The starting design was a nanobody that sat against the N-terminal residues, last helix and C-terminal tail of its target, a four helix bundle protein.

Target sequence: MRDYKKLEVWKKAHELNMFIKKNIAIQFPKEERFELTSQLTRASLSIPLNIVEGCGRFTDKDFAHFLDNALGSANEIDYCCLCALELKYISEDDYEKVNQSINEVRAMLISFLKFLRSGGTKP

Starting nanobody: QLQLVESGGGLVQAGGSLRLSCTASGSTDAMGWFRQGPGKEREFVAYISGSGGSTYYADSVKGRFTISRDNAKNTLYLQMNSLKSEDTAVYYCAAIPLSNPDELVWGKGTRVTVSS

Backbone model:
């Protein structure tokens, strides 16, 4: 069983999840509680949870599947935050902070996936 | 074009140790090791992040192998301890170039043979 707490990508995903919940989602109006806010907070939790679940899998192929799901959730967060910016729920400064963190997590996921998916083929 | 050159392979008795090296011709993001045993598909062995802060191992080598890197020397290492006959393979270095992060670049491989 893999220890997810030793993965740098998990640490960054956890930090992103906490930042969004503590600093971003709280800025959304009550009307969004079951709409944009719900989508954003669910996607934000989904990244570290998929990494954790993937760490419990037996094969690198299964692990890669969960990391791919995490990548999809990162893209969802990106869109939710763009919407929040354009609806004026968050500042440009807050959007830039989240965007930088999302991009860092996405890059780590993509990098890791390349290695996990390169087994089973000749060079 | 990034080039990777492995070294350190050889013949070793079971229970022994070897240290593999891989020197990159330029700066890299993540790096890792793969291996291909006789009649088998290439398999993942170990991964290390660009910073060196995060590592990940295949279950078959966990606790026995240690991946590390020295970014000042553009060099990746694999310390292999408690070697088993199942570890016999050609070991390949792989890296993501900073100059072209869309690709995974491979070395030519170094042969490790573990005898009983």
């Amino acid at each position: 069983m893999r220890d997810y707490k030793k993965l740098e990508v998990w640490k960054k995903a956890h930090e992103l999840n906490m930042f969004i919940k503590k600093n971003i989602a709280i800025q959304f109006p009550k009307e969004e509680r079951f709409e944009l806010t719900s989508q954003l907070t669910r996607a934000s939790l989904s990244i570290p949870l998929n990494i954790v679940e993937g760490c419990g899998r037996f094969t690198d192929k299964d692990f890669a599947h969960f990391l791919d799901n995490a990548l999809g959730s990162a893209n969802e967060i990106d869109y939710c935050c763009l919407c929040a910016l354009e609806l004026k729920y968050i500042s440009e400064d807050d959007y830039e902070k989240v965007n930088q963190s999302i991009n860092e997590v996405r890059a780590m996921l993509i990098s890791f996936l390349k290695f996990l998916r390169s087994g089973g083929t000749k060079p | 074009q990034l080039q990777l050159v492995e070294s350190g392979g050889g013949l070793v008795q079971a229970g022994g140790s070897l240290r593999l090296s891989c020197t990159a011709s330029g700066s890299t993001d993540a790096m890792g090791w793969f291996r291909q045993g006789p009649g088998k598909e290439r398999e993942f062995v170990a991964y290390i992040s660009g910073s060196g802060g995060s590592t990940y191992y295949a279950d078959s080598v966990k606790g026995r192998f240690t991946i590390s890197r020295d970014n000042a020397k553009n060099t990746l290492y694999l310390q292999m301890n408690s070697l088993k006959s199942e570890d016999t393979a050609v070991y390949y270095c792989a890296a993501i170039p900073l100059s072209n992060p869309d690709e995974l670049v491979w070395g030519k491989g170094t042969r490790v043979t573990v005898s009983s």

All structures and outcomes described here were computed predictions, not laboratory measurements. Numbering is sequential along each chain and follows no antibody scheme.

The nanobody's Ala30, Phe34, Tyr47, Ile96 and Leu104 gathered around target Phe115, and its Tyr56 lay against target Phe63 and Phe112. Binder Ser49, Ser51 and Ser54 hydrogen bonded to target Glu8, while binder Arg42 held the backbone of the tail.

## Variant 1: positions 49 and 55

Isoleucine stood in place of Ser49, which bonded to target Glu8, and alanine in place of Thr55, which grazed target Leu7. The pair was expected to reduce affinity, leaving the starting design as the incumbent. No reliable pose emerged, though losing the serine's hydrogen bond may have contributed.

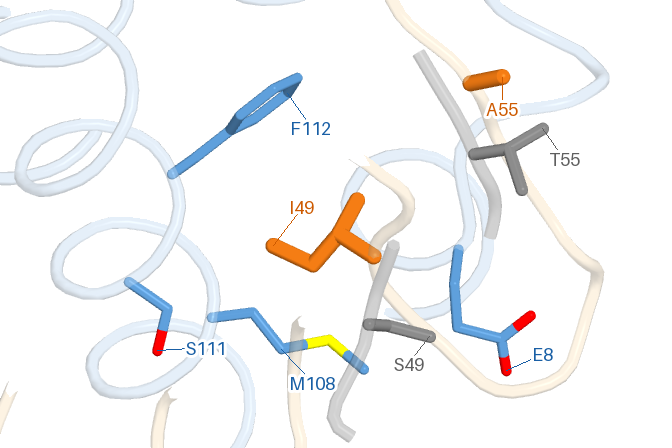
Ile49 and Ala55 (orange) replace serine and threonine (gray), with target Glu8, Met108, Ser111 and Phe112 in blue. Only one of the repeated predictions is pictured each time, with dashes for its possible hydrogen bonds; the text goes by what most predictions agree on, which may be fewer bonds.

## Variant 2: positions 47 and 53

This variant carried isoleucine in place of Tyr47, which rested against target Phe112 and Phe115, and asparagine in place of Gly53, near target Glu8. It was expected to reduce affinity greatly. The complex was too uncertain to implicate either replacement.

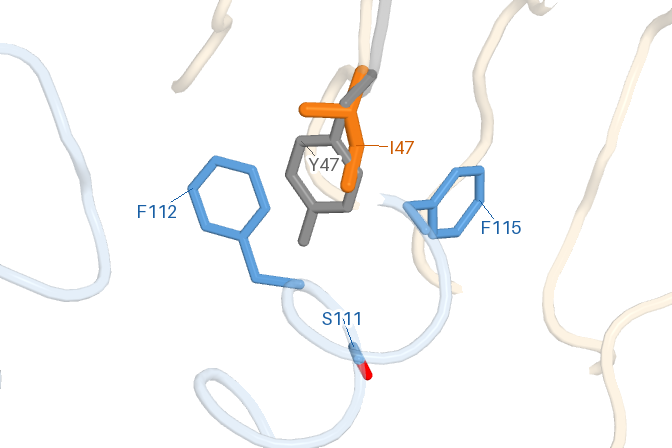
Isoleucine in place of Tyr47, with target Ser111, Phe112 and Phe115.

## Variant 3: positions 56 and 96

Tryptophan went in place of Tyr56 and leucine in place of Ile96. The tyrosine had bonded to target Arg2 and Asp60 amid hydrophobic residues, while the isoleucine touched target Ser111, Lys114 and Phe115. Expected to enhance affinity, this variant became the incumbent.

Trp56 kept the bond to target Asp60 and reached Cys55, giving up the Arg2 bond and Leu116 contact. Leu96 retained its predecessor's partners, and binder Tyr57 and Asp59 gained polar links to target Arg2. The larger indole plausibly filled its site better, although the replacements were not separated.

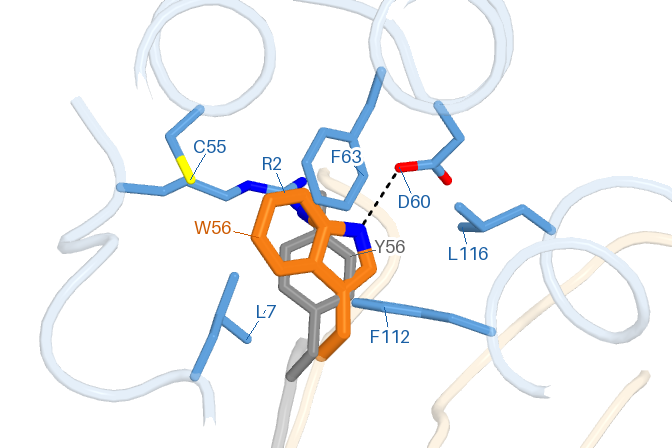
Tryptophan in place of Tyr56, with target Arg2, Cys55, Asp60, Phe63 and Phe112.

## Variant 4: position 47

Valine in place of Tyr47 changed the residue facing target Phe112 and Phe115. The replacement was expected to reduce affinity. Valine still touched both rings, but binder Trp56 lost target Phe112 and binder Ser49 lost target Glu8, suggesting that the smaller side chain let the interface shift.

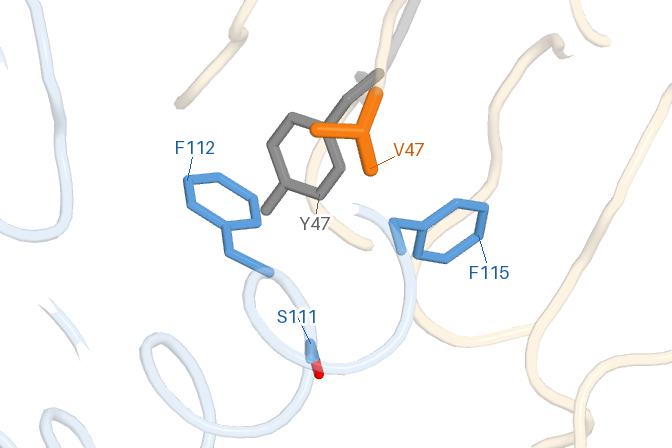
Valine in place of Tyr47, with target Ser111, Phe112 and Phe115.

## Variant 5: positions 32 and 51

Valine in place of Gly32, which skimmed target Phe115, accompanied arginine in place of Ser51, which bonded to target Glu8. Together they were expected to reduce affinity sharply. No dependable pose was found, but crowding at either small residue may have outweighed any attraction between arginine and glutamate.

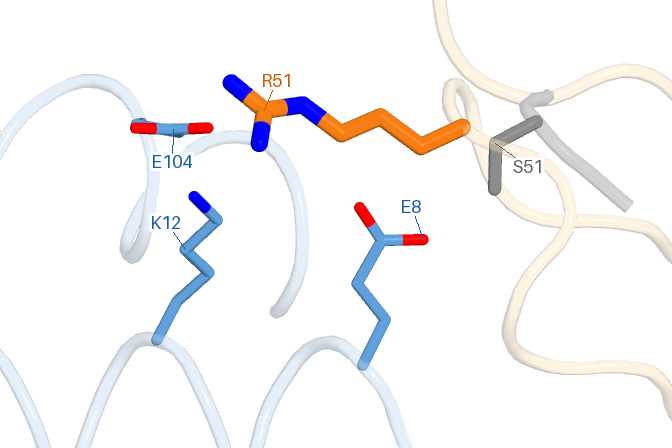
Arginine in place of Ser51, with target Glu8, Lys12 and Glu104.

## Variant 6: positions 47 and 53

Glutamate was put in place of Tyr47, beside target Phe112 and Phe115, and arginine in place of Gly53, which brushed target Lys6 and Glu8. A large reduction in affinity was expected, and the nanobody could not be placed confidently. Burying a carboxylate against phenylalanines was one possible cost.

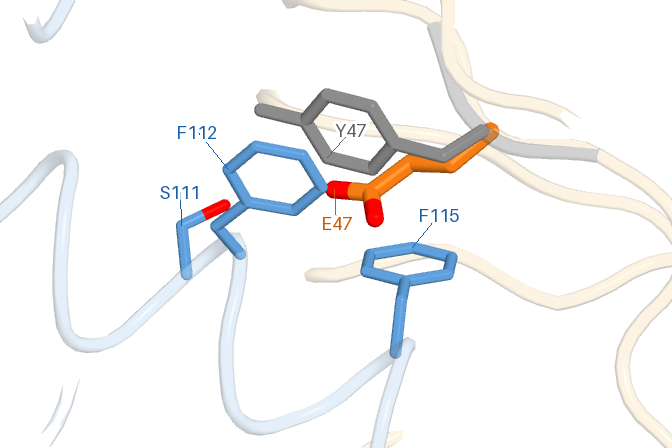
Glutamate in place of Tyr47, overlaid on the incumbent's pose with target Ser111, Phe112 and Phe115.

## Variant 7: positions 56 and 102

Tyrosine returned in place of Trp56, near target Cys55 and Asp60, and also stood in place of Asp102, whose backbone bonded to target Lys114. This combination was expected to reduce affinity. Tyr102 kept that bond, whereas Tyr56 lost target Cys55, and the backbone bonds from binder Tyr57 and Pro101 disappeared. This supported a preference for tryptophan without isolating it.

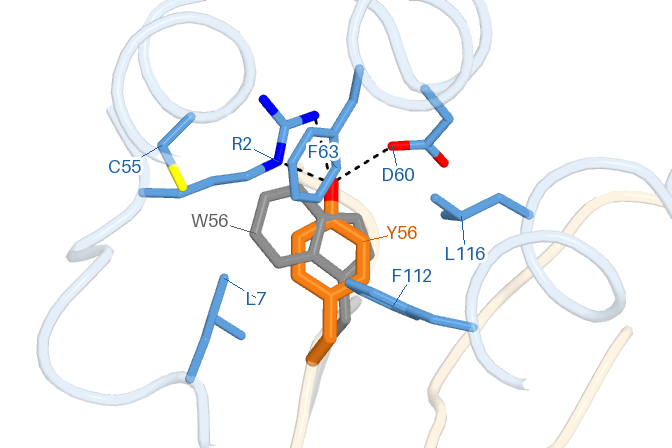
Tyrosine in place of Trp56, with target Arg2, Cys55, Asp60 and Leu116.

## Variant 8: positions 32 and 54

Lysine in place of Gly32, at the edge of target Phe115, came with threonine in place of Ser54, which touched target Leu7 and bonded to the Glu8 backbone. They were expected to reduce affinity severely. Without a trustworthy pose, a lack of room at position 32 remained conjecture.

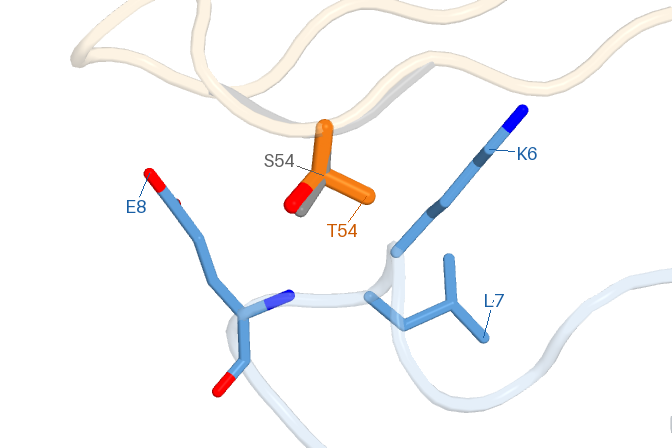
Threonine in place of Ser54, overlaid on the incumbent's pose with target Lys6, Leu7 and Glu8.

## Variant 9: positions 54 and 56

Valine in place of Ser54 and phenylalanine in place of Trp56 altered the partners of target Glu8 and Asp60, respectively. The expected result was much reduced affinity. Both new side chains made packing contacts, but neither could donate a hydrogen bond, and binder Ser49 and Ser51 also released target Glu8. Packing apparently could not compensate.

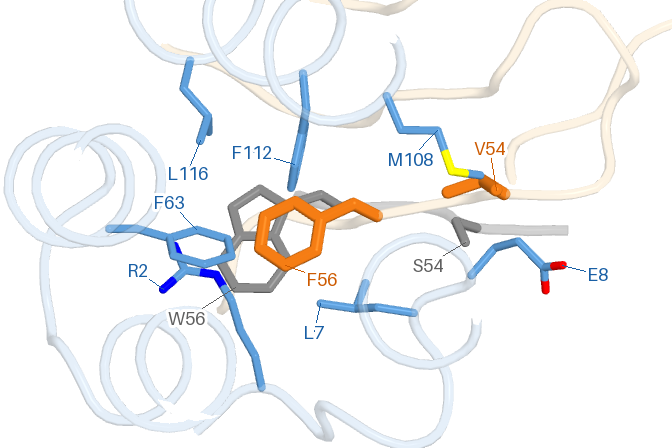
Val54 and Phe56 replace serine and tryptophan, with target Leu7, Glu8, Phe63 and Phe112.

## Variant 10: positions 47 and 54

Valine in place of Tyr47, against target Phe112 and Phe115, was combined with arginine in place of Ser54, against target Leu7 and Glu8. This was expected to reduce affinity greatly and gave no settled pose. Since valine alone had cost less, the long arginine probably added to the penalty.

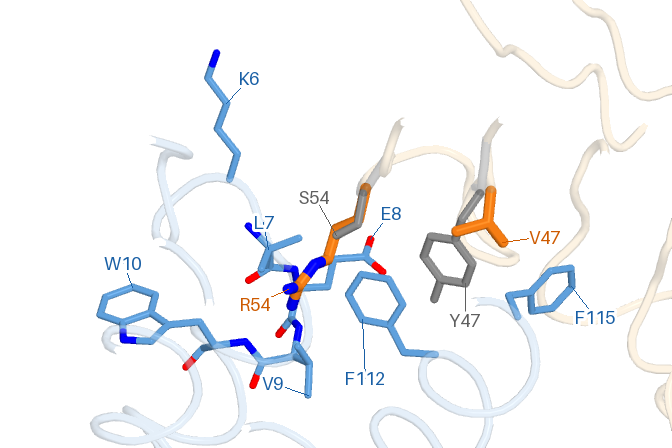
Val47 and Arg54 replace tyrosine and serine, overlaid on the incumbent's pose with target Glu8, Phe112 and Phe115.

## Variant 11: positions 54 and 96

Asparagine stood in place of Ser54, which bonded to the target's Glu8 backbone, and glutamine in place of Leu96, which touched target Ser111, Lys114 and Phe115. The pair was expected to enhance affinity, and both were carried forward.

Asn54 bonded to the backbones of target Glu8 and Val9, and binder Gly53 gained a backbone bond to that glutamate as binder Ser49 released it. Gln96 and Tyr47 both bonded to target Ser111. Either new amide could have helped by extending the polar network.

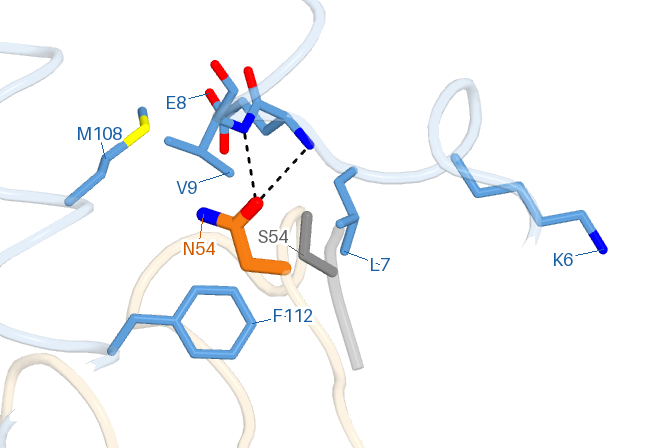
Asparagine in place of Ser54, with target Glu8, Val9 and Phe112.

## Variant 12: positions 56 and 101

Phenylalanine went in place of Trp56, the partner of target Asp60, and aspartate in place of Pro101, which scarcely met target Lys114. Affinity was expected to be markedly reduced. Asp101 stayed peripheral, while Phe56 lost target Cys55 and Asp60, making the missing indole the likelier cause.

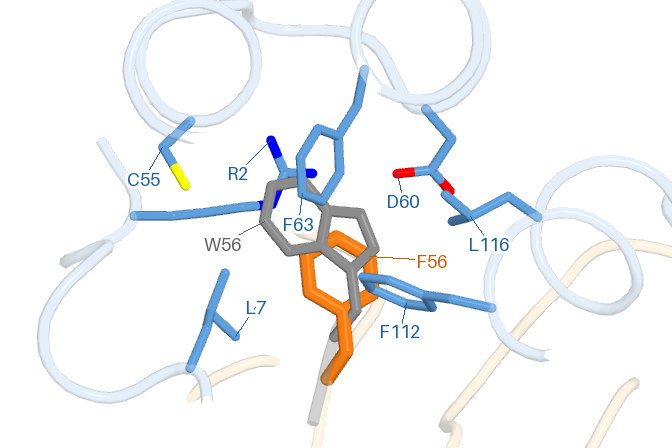
Phenylalanine in place of Trp56, with target Cys55, Asp60, Phe63 and Phe112.

## Variant 13: positions 53 and 104

Asparagine in place of Gly53, whose backbone bonded to target Glu8, was paired with phenylalanine in place of Leu104, which lay against target Lys114 and Phe115. These were expected to reduce affinity steeply. No reliable pose showed why, although the loop may have needed glycine's flexibility.

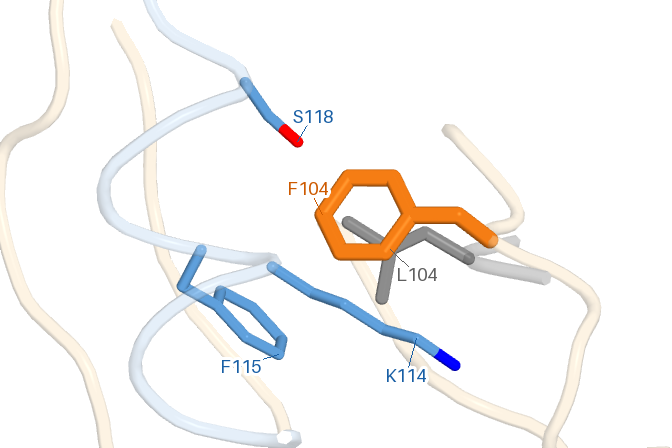
Phenylalanine in place of Leu104, with target Lys114, Phe115 and Ser118.

## Variant 14: positions 49 and 56

Glutamine stood in place of Ser49, now without a steady partner, and leucine in place of Trp56, which contacted target Arg2, Cys55, Asp60, Phe63 and Phe112. The variant was expected to reduce affinity greatly. Of those five, Leu56 kept only the phenylalanines, and binder Ser51 and Gly53 lost their bonds to target Glu8. Leucine probably lacked the necessary reach and polarity.

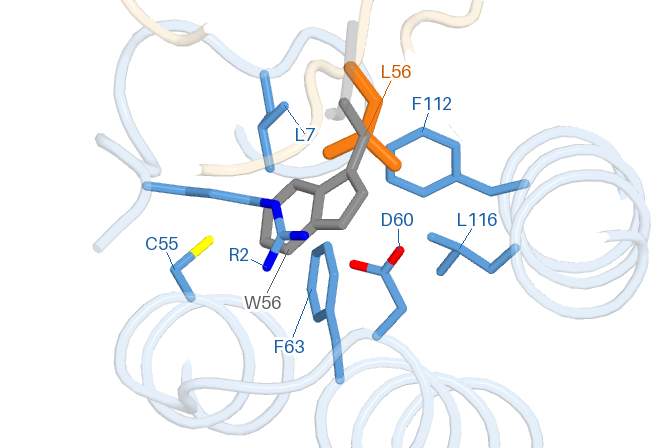
Leucine in place of Trp56, with target Asp60, Phe63, Phe112 and Leu116.

## Variant 15: position 51

The sole replacement was lysine in place of Ser51, which bonded to target Glu8. It was expected to reduce affinity strongly. Despite its complementary charge, lysine found no steady partner, and binder Gly53 and Asn54 each lost a bond to the target backbone. A short hydroxyl side chain seemed to fit this loop better.

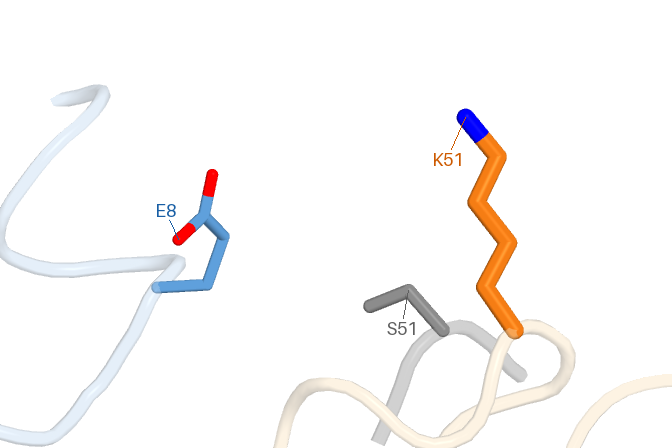
Lysine in place of Ser51, with target Glu8.

## Variant 16: position 47

Leucine was put in place of Tyr47, which now bonded to target Ser111 besides touching Phe112 and Phe115. A large reduction in affinity was expected, with no credible pose. Hydrophobicity alone was presumably no substitute for the ring and its hydroxyl.

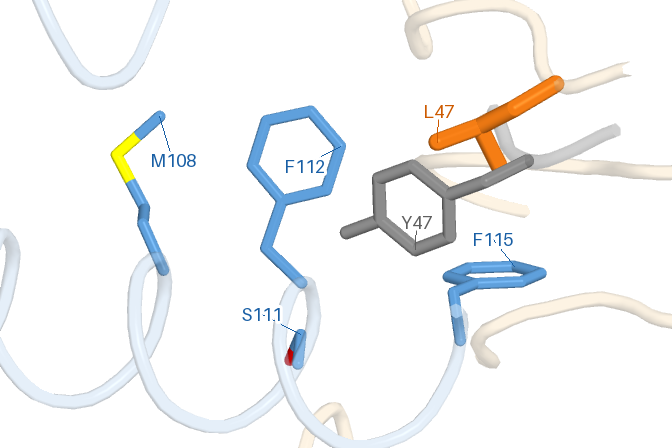
Leucine in place of Tyr47, with target Met108, Ser111, Phe112 and Phe115.

## Variant 17: position 55

Isoleucine went in place of Thr55, which lightly touched target Leu7 and Phe112. This was expected to enhance affinity, and the variant became the incumbent. Ile55 merely grazed target Leu7, so the contacts did not explain the gain.

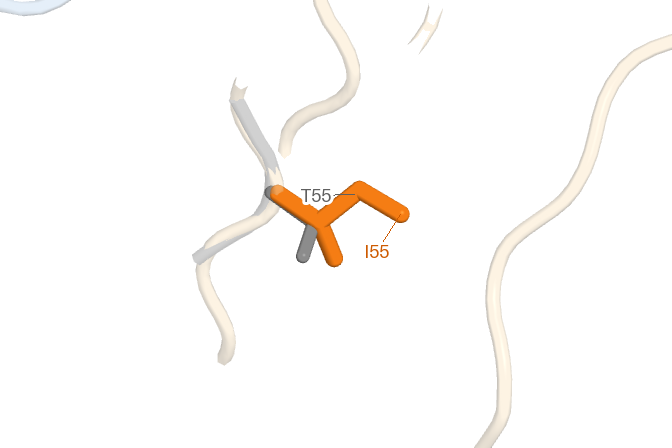
Isoleucine in place of Thr55, with no target residue close enough to draw.

## The resulting design

The best design overall carried Asn54, Ile55, Trp56 and Gln96, which together were expected to enhance affinity greatly over the start.

Final nanobody: QLQLVESGGGLVQAGGSLRLSCTASGSTDAMGWFRQGPGKEREFVAYISGSGGNIWYADSVKGRFTISRDNAKNTLYLQMNSLKSEDTAVYYCAAQPLSNPDELVWGKGTRVTVSS

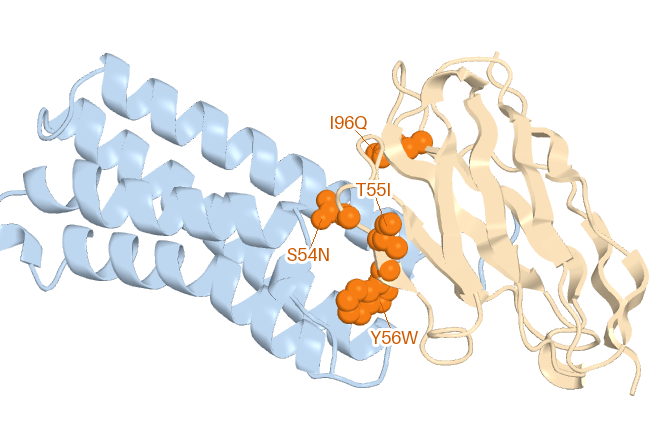
The final complex, with the target pale blue, the nanobody pale orange and the replaced side chains as orange spheres.

The predictions favored a binder anchored by two aromatic residues that also made hydrogen bonds: tryptophan at 56, reaching target Cys55, Asp60, Phe63 and Phe112, and tyrosine at 47, meeting target Ser111, Phe112 and Phe115. They favored a compact loop of Ser51, Gly53 and Asn54 against target Glu8 and Val9, with isoleucine at 55. Glutamine at 96, introduced only alongside Asn54, offered target Ser111 a polar partner, while binder Phe34, Leu104 and Arg42 still held the last helix and tail.

They argued against aliphatic residues at 47, smaller side chains at 56 and long, positively charged ones in the loop facing target Glu8. Replacing binder Gly32 or Gly53 was also disfavored, though neither was tested alone.